A minibinder against sarcosine oxidase

The starting design is a 69-residue minibinder that lays two helices against sarcosine oxidase from Pseudomonadota, shown here as what may be a single domain. All structures and outcomes below are computed predictions, untested by experiment.

Target sequence: MTETMFNVSPLGGQVYDGAISIADYTTRHRSGLRGAQARSLLIEAGWSVPAHPNEILQTEDRGFVMALSQREFWLLEPTRDALSISISTTAVDKDVYPLFCQSSHCWLVVTGELKSSMMAKLCGVDLSDNAFATGTVAQTQMALINCIIARHEMAGHDVFSLFVDHSLAEYALEVLLDARDEFV

Starting design: MINEFYSSPGRREYLREILSDLRRRMKELLQAAIYFEAKGNYEKSNKYFAKLRETMAQYRYFYDLLKAQ

This is the structural model for those sequences.
């Protein structure tokens, strides 16, 4: 009931086009699993799962599996009409717990050749092409708030997917837009 | 013995994790509030101070639960 009834973004789903584009993907579908048996459950359900923490893999159906630890996985499904899997149904009698990352975090997608240079103003981690390979994730701080940053390909574009606490969405967007303005 | 899986130490650890997360969130919400205040956006600054006050109330609630353990 609650997961599908009111899927709204505090950022309104806006797209800020430019040399660096920032798009609000917060309402796009995602789910997650945590637990000692989370990896095995996903493999049994037919998902390709990253071998190591801080990796992200594209699936055959244009979704992604992101590994945040040995026990925590997010399923990102930006083109689906509904969640791929009912976590509560598949977690019965297993040491696996659903994560409600669609309601807990905002999702911003950043594109553009200068995106790494923009992010360098906000993050202490080196997000350059040489240090931050496609298919990898950084869990760090951006502008003094926790941020999950995934580098991957979406629809043929090299992107950063940024995930921040839902309550900090407006702050995160404004600091990104402010940093972007310096690359005019 | 049967209840060791659901013992007080496990519940206390869970509550401490919640409190640690709430403390982090309070710091982040304060940062956001100060950012917007410095930009002169008092509407958003006040919105973030309100979120901070809500989080402080949540912290107090779980803190009291931990102390009752």
């Amino acid at each position: 009931m609650t997961e599908t009834m009111f899927n709204v973004s505090p950022l309104g789903g806006q797209v800020y086009d430019g040399a660096i584009s920032i798009a609000d993907y917060t309402t796009r579908h995602r789910s997650g699993l945590r637990g000692a048996q989370a990896r095995s459950l996903l493999i049994e359900a037919g998902w390709s799962v990253p071998a190591h923490p801080n990796e992200i893999l594209q699936t055959e159906d244009r979704g992604f599996v992101m590994a945040l630890s040995q026990r925590e996985f997010w399923l990102l499904e930006p083109t689906r009409d509904a969640l791929s899997i009912s976590i509560s149904t598949t977690a019965v009698d297993k040491d696996v717990y659903p994560l409600f990352c669609q309601s807990s975090h905002c999702w911003l997608v950043v594109t553009g050749e200068l995106k790494s240079s923009m992010m360098a103003k906000l993050c202490g981690v080196d997000l350059s092409d040489n240090a931050f390979a496609t298919g990898t994730v950084a869990q760090t701080q951006m502008a003094l708030i926790n941020c999950i940053i995934a580098r991957h390909e979406m629809a043929g574009h090299d992107v950063f997917s940024l995930f921040v606490d839902h309550s900090l969405a407006e702050y995160a967007l404004e600091v990104l837009l402010d940093a972007r303005d310096e690359f005019v | 013995m049967i209840n060791e899986f659901y013992s007080s130490p496990g519940r206390r650890e869970y509550l401490r994790e919640i409190l640690s997360d709430l403390r982090r969130r309070m710091k982040e919400l304060l940062q956001a509030a100060i950012y917007f205040e410095a930009k002169g956006n008092y509407e958003k600054s006040n919105k973030y101070f309100a979120k901070l006050r809500e989080t402080m109330a949540q912290y107090r609630y779980f803190y009291d639960l931990l102390k009752a353990q």

The first helix makes most of the contacts. Binder E28, L29, Q31, A32, Y35 and F36 cover a largely hydrophobic patch around target L144, I145, L168, Y171 and V175, flanked by salt bridges from binder R25 and K39 to target D165 and D178. The second helix adds polar contacts with target S167, E170 and Y171. Each trial is compared with the best design so far, the reference.

Trial 1 combines A32F and Y35M. Both original residues rest on target Y171, and the tyrosine also reaches target E174 and V175. Set against the reference, the variant is predicted to be a far weaker binder and is dropped. It cannot be placed reliably. Crowding by the phenylalanine, loss of the tyrosine ring, or both could be responsible.

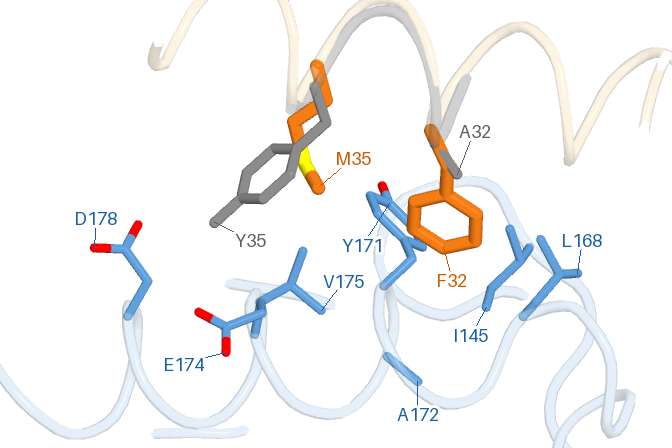
A32F and Y35M laid onto the earlier pose near target Y171, E174 and V175, with old side chains gray, new ones orange and target residues blue. Only one of the repeated predictions is pictured each time, with dashes for its possible hydrogen bonds; only those that persist from model to model count as bonds in the text.

Trial 2 makes E28D, where the glutamate lies against target I145 and L168 and hydrogen-bonds to the N146 backbone. The swap appears to boost predicted binding and becomes the reference. Aspartate keeps those contacts and adds a hydrogen bond to target N146, so the shorter carboxylate probably fits this loop better. Elsewhere, binder E17 gains a salt bridge to target R34, while binder K39 loses its own.

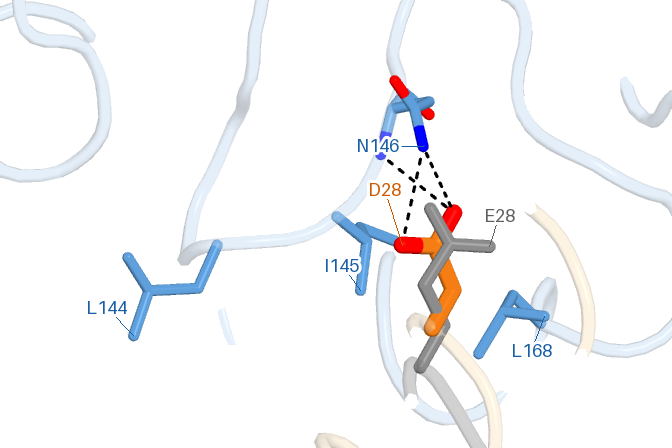
E28D beside target I145, N146 and L168.

Trial 3 makes Y14F, at a first-helix position with no persistent target contact. Swapping in phenylalanine is expected to leave binding about the same, so the reference stands. The new ring finds no lasting partner either, suggesting the hydroxyl matters little in this pose.

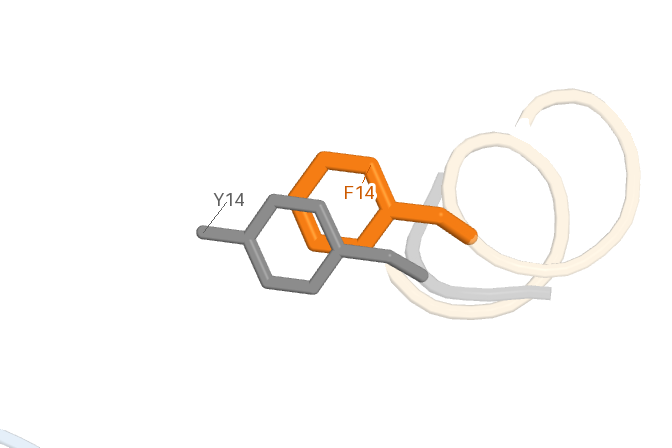
Y14F, with no target residue close enough to draw.

Trial 4 makes E17H, replacing the first-helix glutamate paired with target R34. Under this swap, predicted binding is better, and it is carried forward. Histidine lies against R34 without the salt bridge, the pose shifts, and binder Y35 picks up target E174. A flat ring may suit the arginine's guanidinium group, though the gain could also come from the shift.

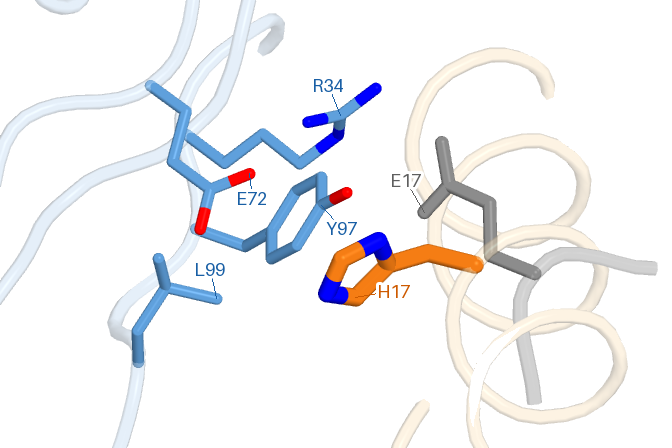
E17H with target R34, E72, Y97 and L99.

Trial 5 pairs R24H and L29H in the first helix, where the arginine touches target N146 and the leucine target L168. The variant is a weaker predicted binder than the reference and is set aside. Binder H24 only grazes N146, while binder H29 keeps the leucine contact and hydrogen-bonds to target S167. Binder Y14 and H17 lose contact with target Y97 and R34, and binder D28 loses its added hydrogen bond, suggesting that one or both swaps unsettle the helix.

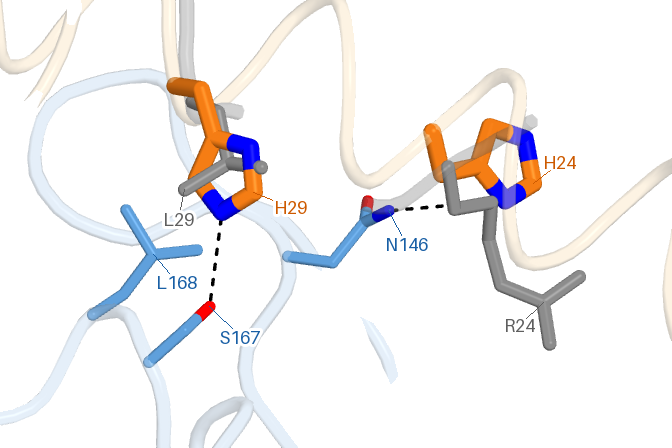
R24H and L29H near target N146, S167 and L168.

Trial 6 combines R25S and F62H. The arginine forms the salt bridge to target D165, while the second-helix phenylalanine has no regular target partner. Together they appear to compromise predicted binding, and neither is kept. Serine only brushes target D165 and S167, and histidine stays off the interface. The lost charge pair is the likelier cause, although it is not isolated.

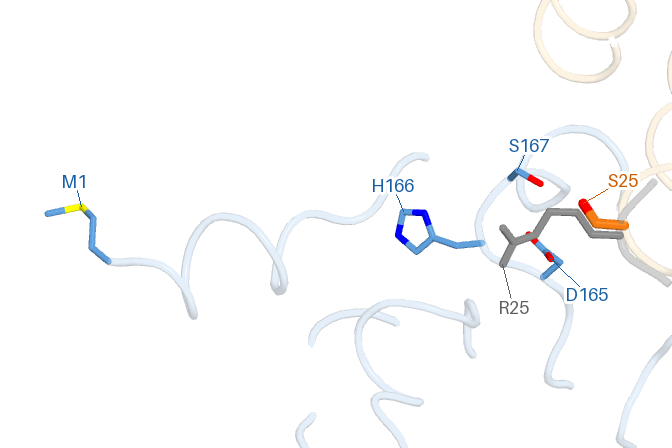
R25S near target D165, H166 and S167.

Trial 7 combines S7D and R25H. The serine, in the binder's opening loop, hydrogen-bonds to the backbone of target K94, and the arginine pairs with target D165. Swapping in both is expected to leave a far weaker binder, so the reference holds. Binder D7 loses its hold, and histidine offers D165 a hydrogen bond in place of the salt bridge. The pose shifts, breaking bridges from binder E13 and K44 to target R71 and E174. This again fits a need for positive charge at position 25, but the loop swap may contribute.

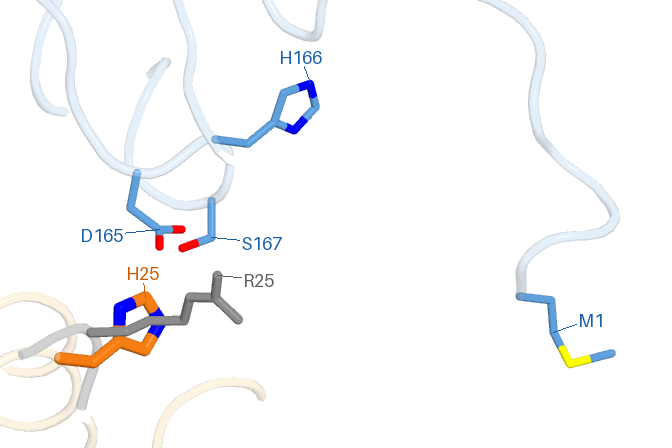
R25H near target D165, H166 and S167.

Trial 8 makes E13D, shortening the first-helix acid that pairs with target R71. With this swap, computed binding is better, and it joins the reference. Aspartate bridges both target R34 and R71, and also touches and hydrogen-bonds to target Y97. The better-placed carboxylate seems to outweigh the contacts that binder Y35 and Y48 lose with target E174 and L168.

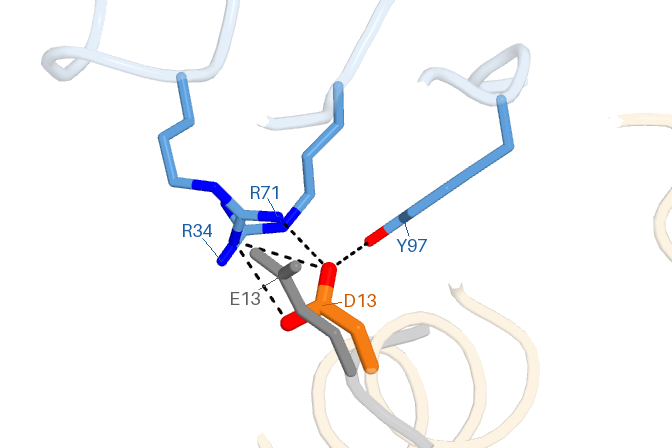
E13D among target R34, R71 and Y97.

Trial 9 makes D28L, replacing the aspartate that sits against target I145 and L168 and hydrogen-bonds to N146. Compared with the reference, the variant is modelled as a much weaker binder and is discarded. No dependable pose emerges. Leucine has a similar shape but its side chain cannot hydrogen-bond, which suggests this site needs a polar group despite its greasy neighbours.

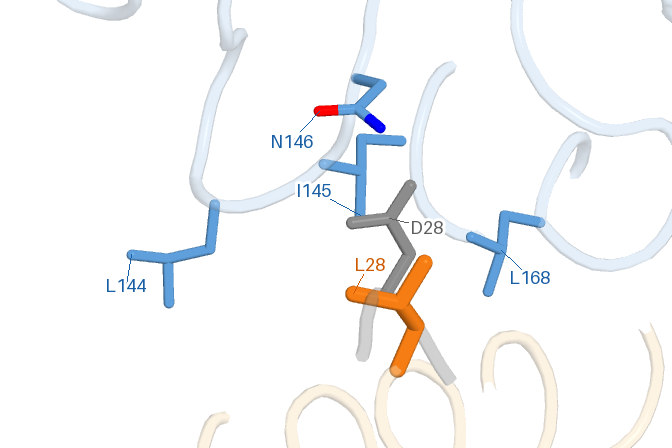
D28L beside target I145, N146 and L168.

Trial 10 pairs G10K and Q31V in the first helix. The glycine just skims target Y97, and the glutamine rests on target L144 and I145. The pair appears to strengthen predicted binding, and both are kept. Lysine lies along target Y97 and hydrogen-bonds to the backbone of A91, V92, K94 and V96, while valine retains the glutamine's partners. An amine suits loop carbonyls and valine suits aliphatic neighbours, so either swap could help.

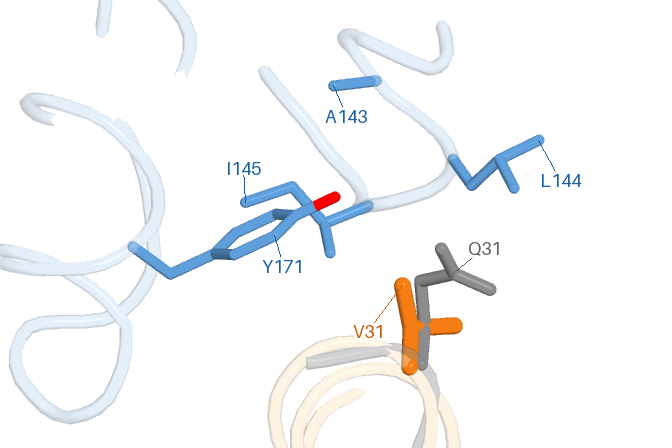
Q31V with target A143, L144, I145 and Y171.

Trial 11 makes F36I, where the ring lies against target Y171 and E174. Bringing in isoleucine is predicted to leave a far weaker binder, so phenylalanine stays. The variant's placement is too uncertain to read contacts from. A short, branched side chain presumably cannot match the ring's reach across the target helix.

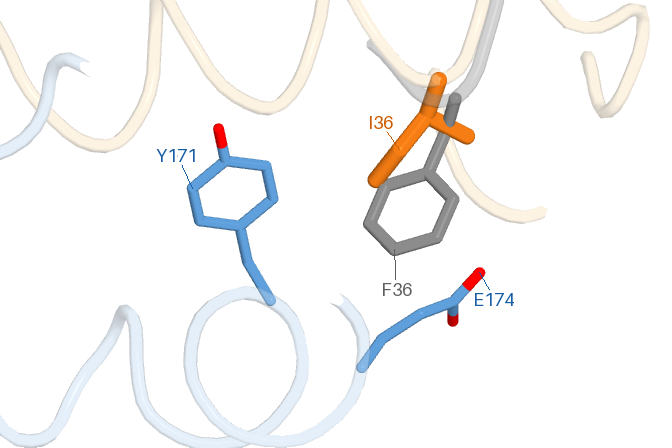
F36I laid onto the earlier pose beside target Y171 and E174.

Trial 12 makes H17K, with the histidine now touching target R34 and L99. Under this swap, modelled binding is far worse, and the reference is unchanged. The binder adopts a different pose in which lysine has no stable partner. Repulsion from target R34 is plausible, since both glutamate and the mostly neutral histidine can sit there.

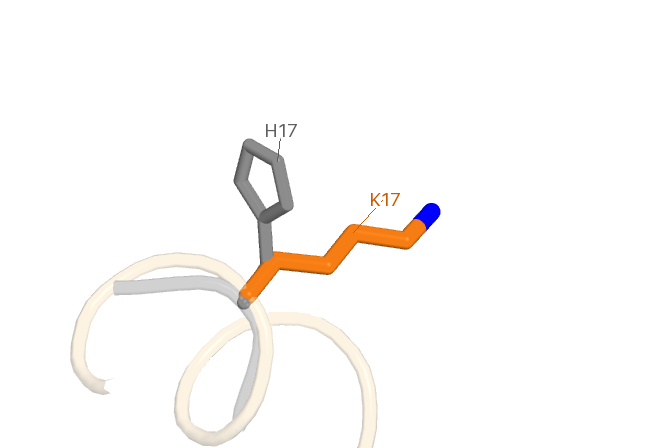
H17K with the old binder laid onto the new pose and no target residue close enough to draw.

Trial 13 combines Y6W and D21Q. The loop tyrosine rests on target Y97, while the first-helix aspartate makes no sustained contact. Set against the reference, the variant is a stronger predicted binder and replaces it. Tryptophan spans target Y97 and P98, and glutamine lightly touches target H105. The larger ring may bury more surface, but removing the charge could also matter.

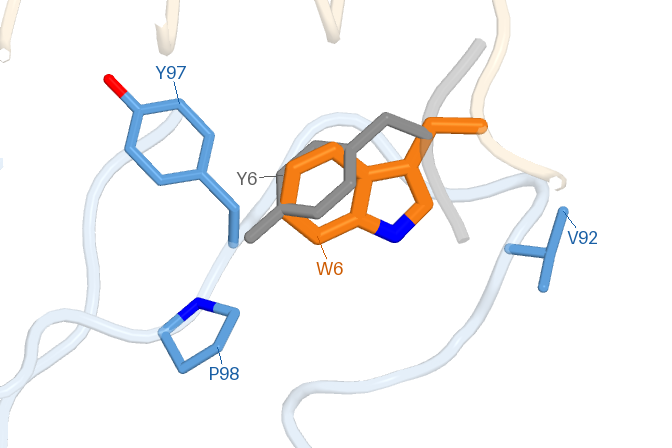
Y6W near target V92, Y97 and P98.

Trial 14 makes Y35Q, removing the ring that covers target Y171 and V175. The swap appears to compromise predicted binding severely and is dropped. No trustworthy pose results, probably because a flexible amide cannot replace a broad aromatic face on this hydrophobic surface.

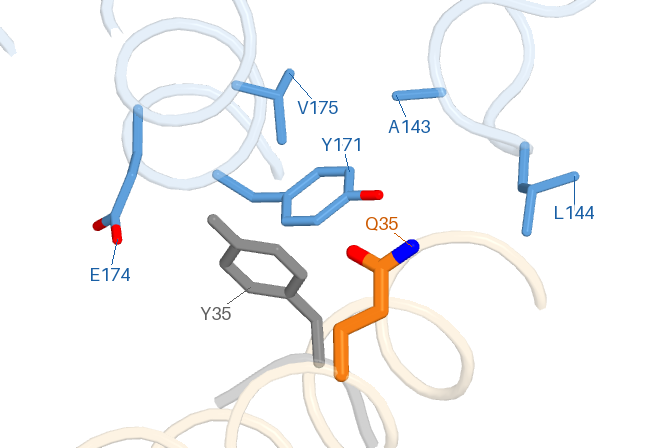
Y35Q laid onto the earlier pose near target Y171, E174 and V175.

Trial 15 pairs Y35M with K51E. The tyrosine covers target Y171 and V175, and the second-helix lysine hydrogen-bonds to the backbone of target S167. Making both swaps is expected to leave a much weaker binder, and neither is retained. Its position on the target is unresolved. Every variant lacking binder Y35 fares badly, which points to the ring, but methionine is never tested alone, and glutamate cannot donate the lysine's hydrogen bond.

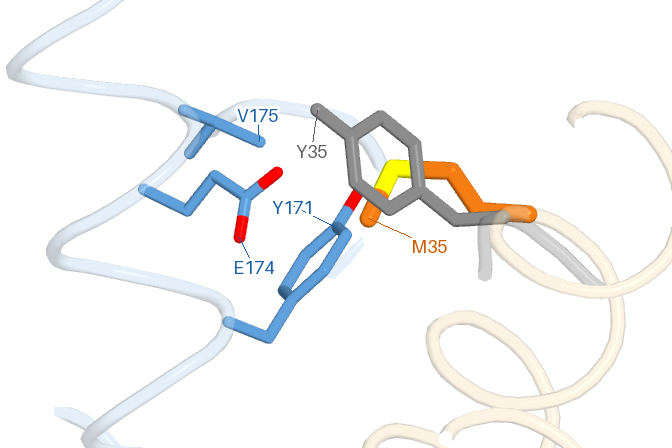
Y35M laid onto the earlier pose near target Y171, E174 and V175.

The best design overall comes from trial 13 and carries Y6W, G10K, E13D, E17H, D21Q, E28D and Q31V. It is predicted to bind far better than the start, with a confidently modelled interface.

Final design: MINEFWSSPKRRDYLRHILSQLRRRMKDLLVAAIYFEAKGNYEKSNKYFAKLRETMAQYRYFYDLLKAQ

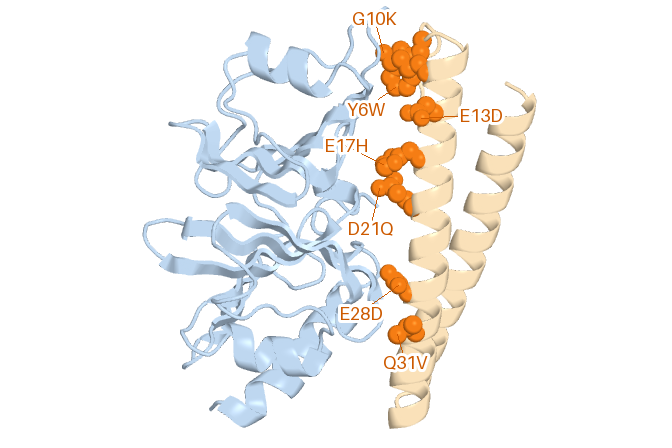
The final complex, with the target pale blue, the binder pale orange and side chains that differ from the start as orange spheres.

The predictions favor a binder that engages two regions of this target. Around target Y171 and the nearby loops, they favor aromatic rings at binder 35 and 36 and a hydrogen-bonding aspartate at 28. Paired swaps give less direct support for alanine at binder 32, leucine at 29, valine at 31, arginines at 24 and 25, and lysine at 51. Around target R34, R71 and Y97, they favor aspartate at binder 13 and histidine at 17, with lysine at 10 and tryptophan at 6 as plausible contributors. They argue against removing the rings at binder 35 or 36, putting leucine at 28, or pointing a lysine from 17 toward target R34, and probably against giving up the salt bridge to target D165.